Client: The site on my target, a short chain dehydrogenase from Sphingomonadaceae, mixes greasy helix and strand side chains with a loop rich in polar groups. How does a nanobody satisfy both?

Target: MTTKYLIAFTNPVSVEQEQAYNDWYNGTHLPEVTALPGFRSAKRFKASASQLAGDPQFQYVALYELDDVETAVAALGKSAPDLTQTDTTAPEMQLIVVEEVFEHVPA

Starting nanobody: QVQLQESGGGLVQAGGSLRLSCAASGSISSFNFLGWYRQAPGKQRELVAVILGASTYYADSVKGRFTISRDNAKNTVYLQMDSLRPEDTAVYYCNANNWYNGRYDYWGQGTQVTVSS

A model of the two together, with the target as the first chain:
Amino acid sequence: MTTKYLIAFTNPVSVEQEQAYNDWYNGTHLPEVTALPGFRSAKRFKASASQLAGDPQFQYVALYELDDVETAVAALGKSAPDLTQTDTTAPEMQLIVVEEVFEHVPA
Amino acid sequence: QVQLQESGGGLVQAGGSLRLSCAASGSISSFNFLGWYRQAPGKQRELVAVILGASTYYADSVKGRFTISRDNAKNTVYLQMDSLRPEDTAVYYCNANNWYNGRYDYWGQGTQVTVSS
Repeated sequence: MTTKYLIAFTNPVSVEQEQAYNDWYNGTHLPEVTALPGFRSAKRFKASASQLAGDPQFQYVALYELDDVETAVAALGKSAPDLTQTDTTAPEMQLIVVEEVFEHVPA
Repeated sequence: QVQLQESGGGLVQAGGSLRLSCAASGSISSFNFLGWYRQAPGKQRELVAVILGASTYYADSVKGRFTISRDNAKNTVYLQMDSLRPEDTAVYYCNANNWYNGRYDYWGQGTQVTVSS
């Protein structure tokens, strides 16, 4: 079975709220989401100061490893209204579910 | 602030079809989570169908019979329900949210669907 991921691209609502956004995301949101059925783990990334092309639209990426896409989406549907909410995240976001189609490991 | 209003429910014979509509008072194009839920008497509310970003997902019990869709120009979410069964009888609710931001989590009041044998 190939590993599947949910990738969430987001920004804080403002520079002034960025710390609160990260505190909520790291300390509350990731633990709550990864406790749901169908989620295995997550990690978050911030856009590097070194970019290959222009400024990225999103400064932060959450990568959720999924045990099962349908289970995870159903769990989000059931639980999203009850998750701890925040007003520190910008409304623009991008979500994508992906699956590994190939892995190359150098010799 | 967005308000959601469901319509299209009613009484239908088993094997029949209904199309539910969820009209929004504002733009739905920025929502990455649009869903239909249902609650039958004596049961917990359950997910029926969801649009999550560019993907759609369905509960096993409705897969192949129901189709969720959106029309951003009309700010409306639809649930096409075909081959209806008595066990589909429930109040159907629509939801629009951005997953984690409570300022953008909206629910309709629900519409009754009754499927007779």

Consultant: It needs to cover nonpolar surface without stranding hydrogen-bonding groups. Every structure and effect here is predicted, and none is measured. Numbering is sequential along each chain, not an antibody scheme. Replaced residues belong to the binder and their partners to the target.

Client: Take Y57F+Y100R. Tyr57 in CDR2 touches Val73, and Tyr100 in CDR3 lies against Thr10, Trp24, His29 and Met93.

Consultant: The variant scores level with the starting design, which remains the incumbent. Phe57 adds Glu70 and Ala74, while Arg100 turns toward Pro81 and Gln85 and hydrogen-bonds to the Ala80 backbone. New polar contacts may just offset lost aromatic packing.

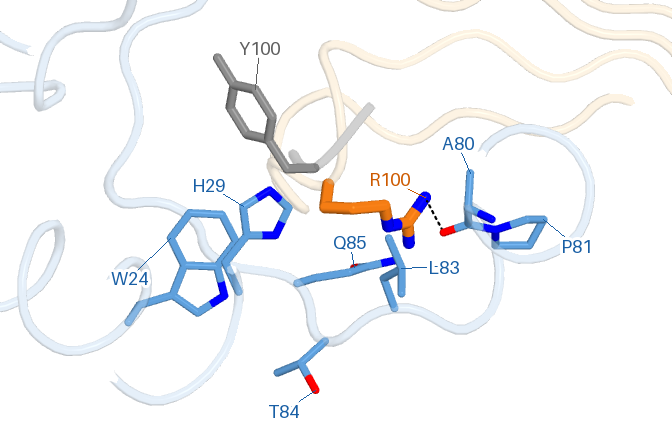
Y100R near target His29, Ala80 and Gln85, with the old side chain gray, the new one orange and target residues blue. These views use one predicted model apiece and draw its polar contacts as dashes; a bond that most other predictions lack is treated as absent in the text.

Client: What about N98E+Y100L, both in CDR3? Asn98 rests on Met93, which Tyr100 also touches.

Consultant: In silico it ties, so neither is kept. Glu98 only grazes Pro91. Leu100 reaches Leu76, Met93 and Leu95, but the binder's Trp99 loses Leu95, suggesting that hydrophobic contact is merely redistributed.

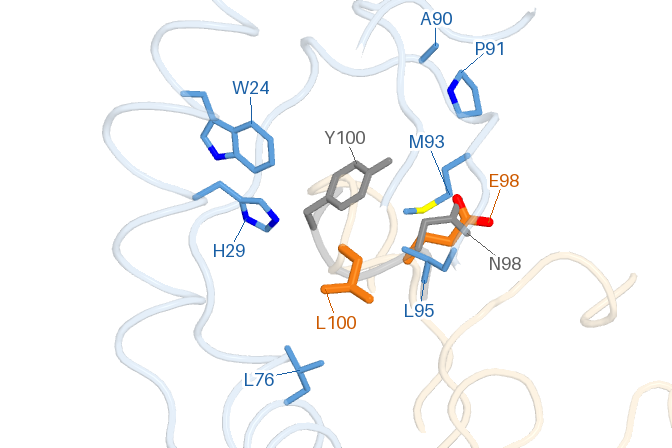
Y100L+N98E with target Leu76, Pro91, Met93 and Leu95.

Client: And N32F+V50Y? Asn32 in CDR1 bonds to the Met93 backbone and touches Leu95; Val50 in CDR2 brushes Val73.

Consultant: Predicted binding is essentially unchanged, and the incumbent stays. The pose shifts, with Phe32 against Met93 and Leu95 and Tyr50 bonding to the Gly77 and Lys78 backbones. The binder's Tyr37 loses its own bond to Gly77, so gains and losses probably cancel.

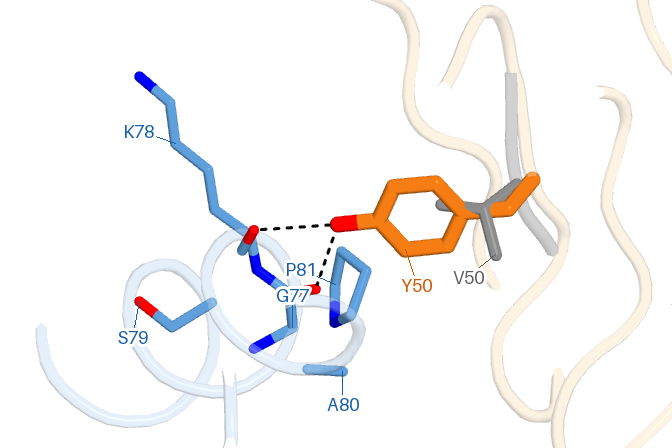
V50Y near target Gly77, Lys78 and Pro81, with the old binder laid onto the new pose.

Client: How does W99I+D105N fare? Trp99 fills a pocket of Leu6, Val33, Tyr64, Leu76 and Leu95, while Asp105, also in CDR3, hardly reaches Pro81.

Consultant: It is a far better predicted binder and becomes the incumbent. Ile99 sits on His29 and Ala80, outside that pocket. Asn105 hydrogen-bonds to Gln85 and the Pro81 backbone. An amide can donate to a carbonyl where a carboxylate cannot, which may explain the gain, though neither replacement appears alone.

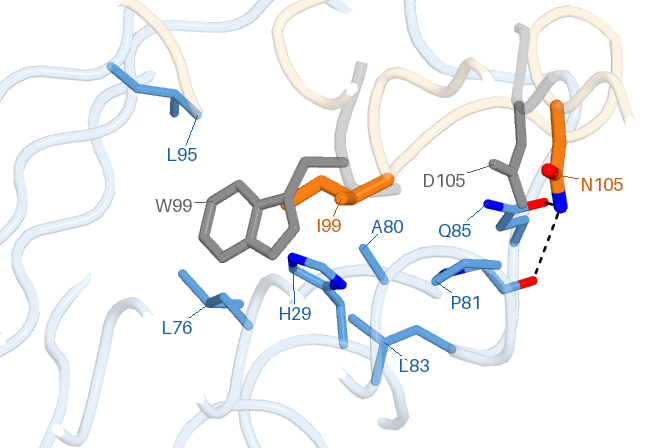
W99I+D105N with target His29, Ala80, Pro81 and Gln85.

Client: Then N95H+N105W. The binder's Asn95, at the base of CDR3, now lies on Pro81, and Asn105 makes those two bonds.

Consultant: This scores far below the incumbent. His95 finds no stable partner, and Trp105 covers Ala80, Pro81 and Gln85 without either bond. Bulk seems a poor substitute for polar pairing here.

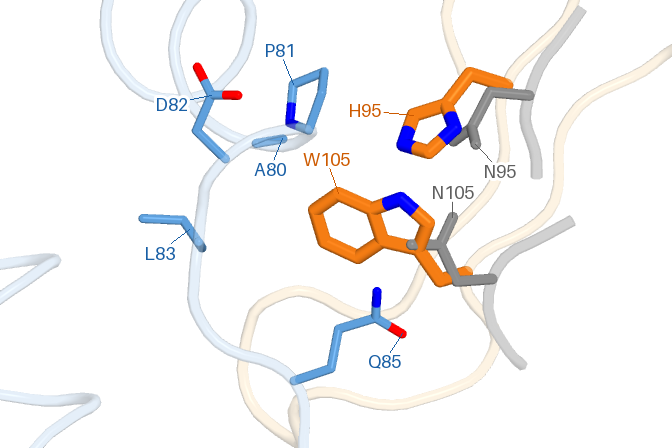
N105W+N95H with target Ala80, Pro81 and Gln85.

Client: What of Y100W+N101L? Tyr100 now touches Thr10, Trp24, Tyr25, His29, Thr89 and Met93, with a backbone bond to Thr86. Asn101 meets Asp87 and bonds to the Thr89 backbone.

Consultant: It outperforms the incumbent in silico by a wide margin and takes its place. In a shifted pose, Trp100 lodges among Leu6, Phe39, Tyr64, Leu76, Met93 and Leu95. Leu101 covers Thr89, Pro91 and Met93, its backbone bonding to Thr89. The likely benefit is refilling the pocket Trp99 vacated while covering its rim, but the two share the credit.

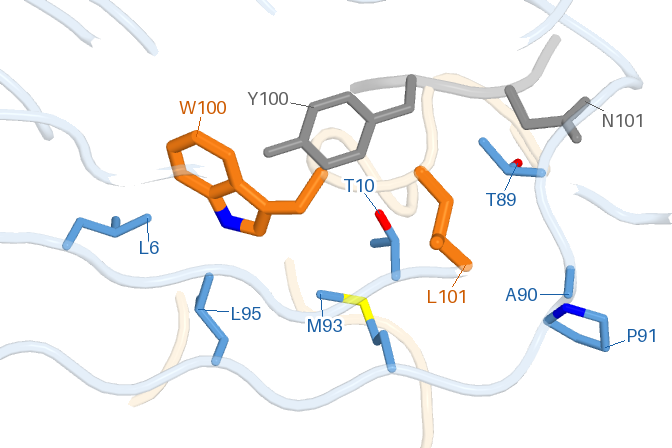
Y100W+N101L near target Leu6, Pro91, Met93 and Leu95, with the old binder laid onto the new pose.

Client: Consider A54G+R103K. Ala54 in CDR2 has no steady partner. Arg103 in CDR3 bonds to the Asp87 and Thr89 backbones, and through its own backbone to Gln85.

Consultant: The two designs score alike, so the incumbent holds. Gly54 is equally detached, and Lys103 keeps only the Thr89 bond. A long, positive donor apparently suffices.

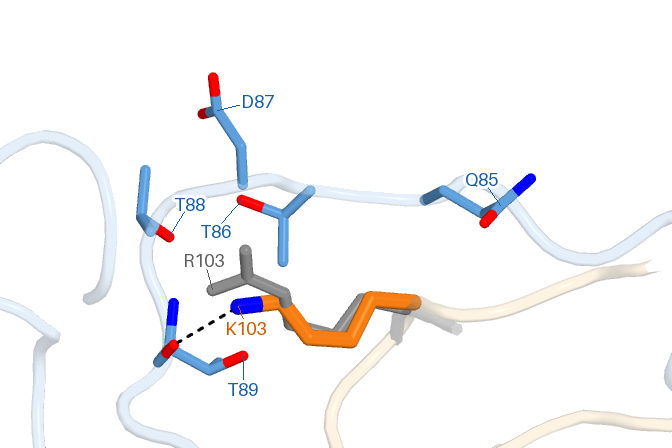
R103K with target Gln85, Asp87 and Thr89.

Client: And I99V+G102S? Ile99 now touches Leu76 and Ala80, and Gly102 pairs backbone to backbone with Thr86.

Consultant: That is a much poorer predicted binder. Val99 loses Leu76, while Ser102 keeps the pairing, touches Trp24 and bonds to His29. Shortening residue 99 may loosen the packing, or a side chain at 102 may strain the loop.

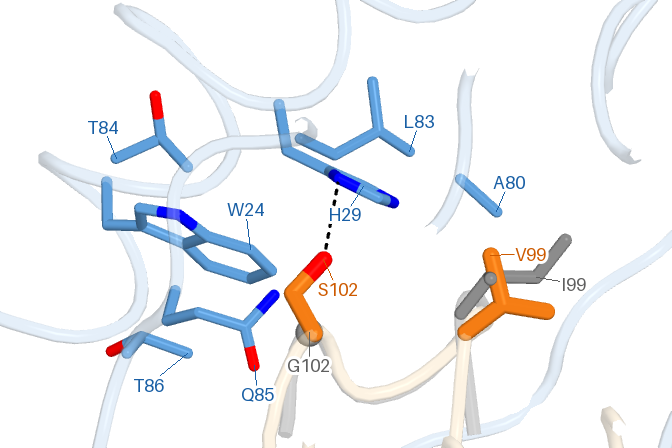
G102S+I99V with target Trp24, His29, Ala80 and Thr86.

Client: What happens with N95V+G102F, where Asn95 touches Pro81 and Gly102 pairs with Thr86?

Consultant: It underperforms heavily in silico. No reliable pose emerges, so contacts cannot explain it. Crowding by a ring in place of glycine is one guess.

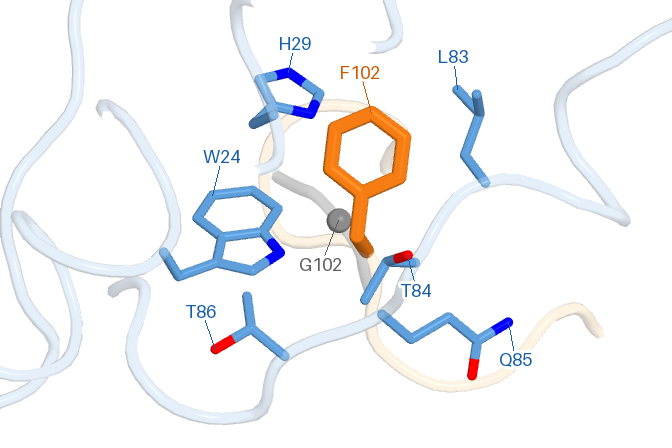
G102F with target Trp24, His29 and Thr86.

Client: Try N97L+Y104V in CDR3. Asn97 bonds to the Ala80 backbone, and Tyr104 skims Gln85 and Pro91.

Consultant: The variant scores well below the incumbent. Leu97 touches Ala80 but cannot replace the bond, Val104 hardly meets Gln85, and the binder's Arg103 lets go of Asp87. An unsatisfied Ala80 carbonyl is a plausible cost.

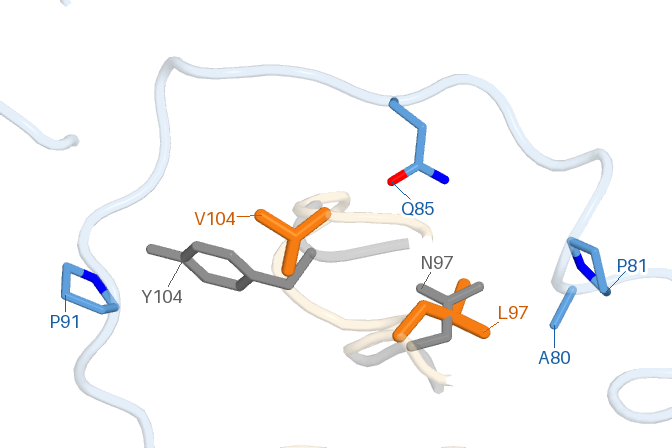
N97L+Y104V with target Ala80, Gln85 and Pro91.

Client: How about F33Y+Y104I? Phe33 in CDR1 lies across Gly77, Ala80 and Pro81, while Tyr104 is peripheral.

Consultant: Here is a far poorer predicted binder, without a trustworthy pose to interpret. The added hydroxyl might not fit, or Tyr104 might support the loop's shape.

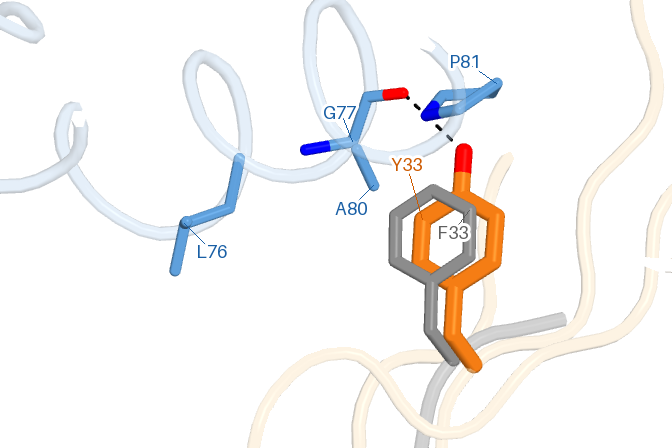
F33Y with target Gly77, Ala80 and Pro81.

Client: And S55R+R103I? Ser55 in CDR2 touches Val73, and Arg103 holds the loop from Gln85 to Thr89.

Consultant: In silico it underperforms badly. Arg55 forms a salt bridge with Glu70, but Ile103 makes no lasting contact and the binder's Leu52 loses Leu76. An exposed ion pair probably cannot repay those losses.

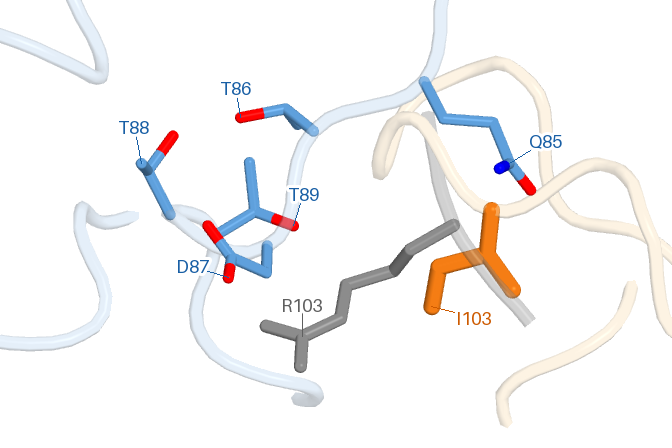
R103I with target Gln85, Asp87 and Thr89.

Client: What about N98M+R103H? Asn98 now just brushes Met93, and Arg103 has the same loop bonds.

Consultant: It scores below the incumbent, a plain drop. Met98 stays marginal. His103 touches Thr86 and bonds to Thr89, while the binder's Trp100 trades Met93 for Val33. Since lysine also gives up Asp87 without penalty, histidine's shorter reach or weaker charge may matter more than that contact.

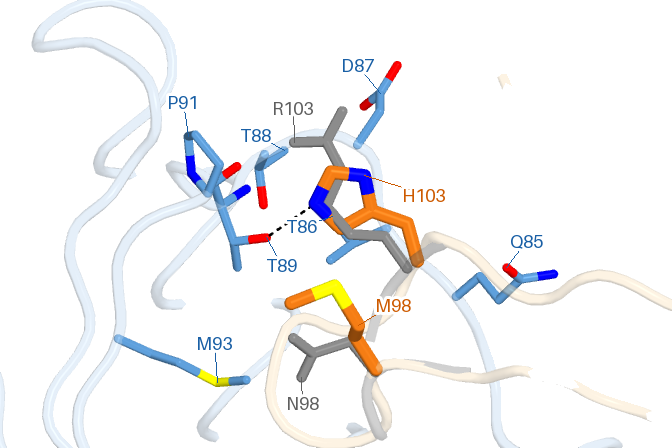
R103H+N98M with target Thr86, Thr89 and Met93.

Client: Take G102H+N105L. Gly102 pairs with Thr86, and Asn105 bonds to the Pro81 backbone and touches Gln85.

Consultant: The result is a much poorer predicted binder. His102 keeps the pairing and adds Trp24, His29 and Gln85; Leu105 touches Pro81 and Gln85 but loses the bond. That fits a preference for glycine at 102, an amide at 105, or both.

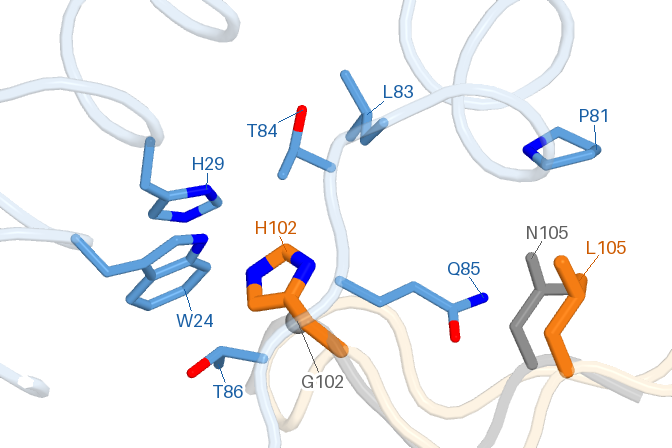
G102H+N105L with target Trp24, His29, Pro81 and Thr86.

Client: And L52Q+L101M? Leu52 in CDR2 rests on Val73 and Leu76, and Leu101 on Thr89, Pro91 and Met93.

Consultant: This scores far below the incumbent. Gln52 scarcely reaches its partners, and Met101 keeps its backbone bond but stops packing against Thr89. A polar amide likely suits that greasy helix face poorly, though methionine may contribute.

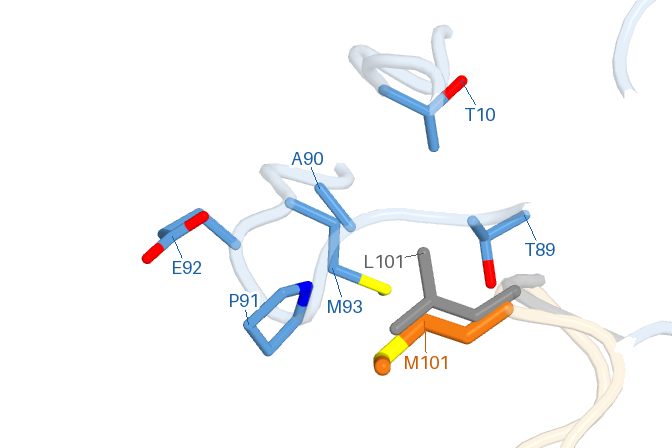
L101M with target Thr89, Pro91 and Met93.

Client: What of L101S+Y104G, with Leu101 on that rim and Tyr104 skimming Gln85 and Pro91?

Consultant: It plainly underperforms in silico. Ser101 keeps Thr89 but loses Pro91 and Met93. Gly104 gains a backbone bond to Gln85 as the binder's Arg103 loses one. Uncovering the nonpolar rim is the likely cost.

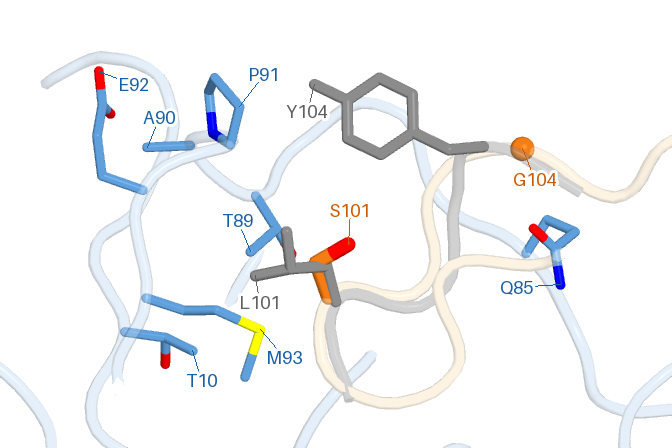
L101S+Y104G with target Gln85, Thr89, Pro91 and Met93.

Client: Which design comes out best overall?

Consultant: The one carrying W99I+Y100W+N101L+D105N, a far better predicted binder than the start, with a confidently modelled interface.

Final nanobody: QVQLQESGGGLVQAGGSLRLSCAASGSISSFNFLGWYRQAPGKQRELVAVILGASTYYADSVKGRFTISRDNAKNTVYLQMDSLRPEDTAVYYCNANNIWLGRYNYWGQGTQVTVSS

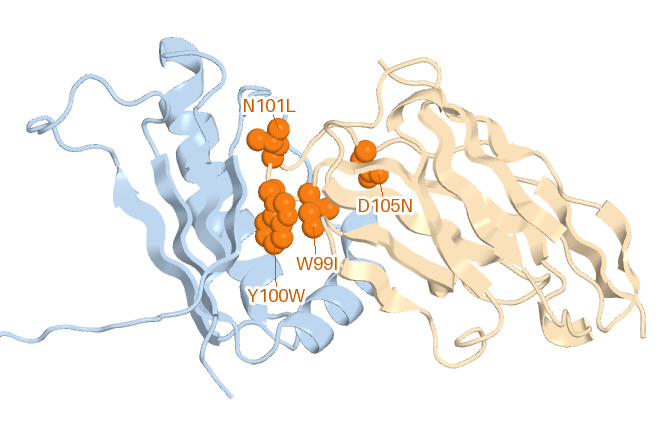
The final complex, with the target pale blue, the binder pale orange and side chains that differ from the start as orange spheres.

Client: So what does this target want?

Consultant: The predictions favor a hydrophobic anchor surrounded by backbone hydrogen bonds. The binder's Trp100 fills the pocket around target Leu6, Phe39 and Tyr64, with aliphatic Ile99 and Leu101 at its edges. Binder Phe33 and Leu52 cover the target helix from Val73 to Pro81. Amides at binder 97 and 105 suit the target's Ala80 and Pro81 backbones, while glycine at 102 and arginine or lysine at 103 suit the loop around target Thr86 and Thr89.

They disfavor side chains at binder 102, nonpolar replacements at 97, 103 or 105, and small or polar ones at 52 or 101. Variants replacing binder Asn95 or Tyr104 also score lower. Because every replacement comes paired, each single-position preference remains an inference.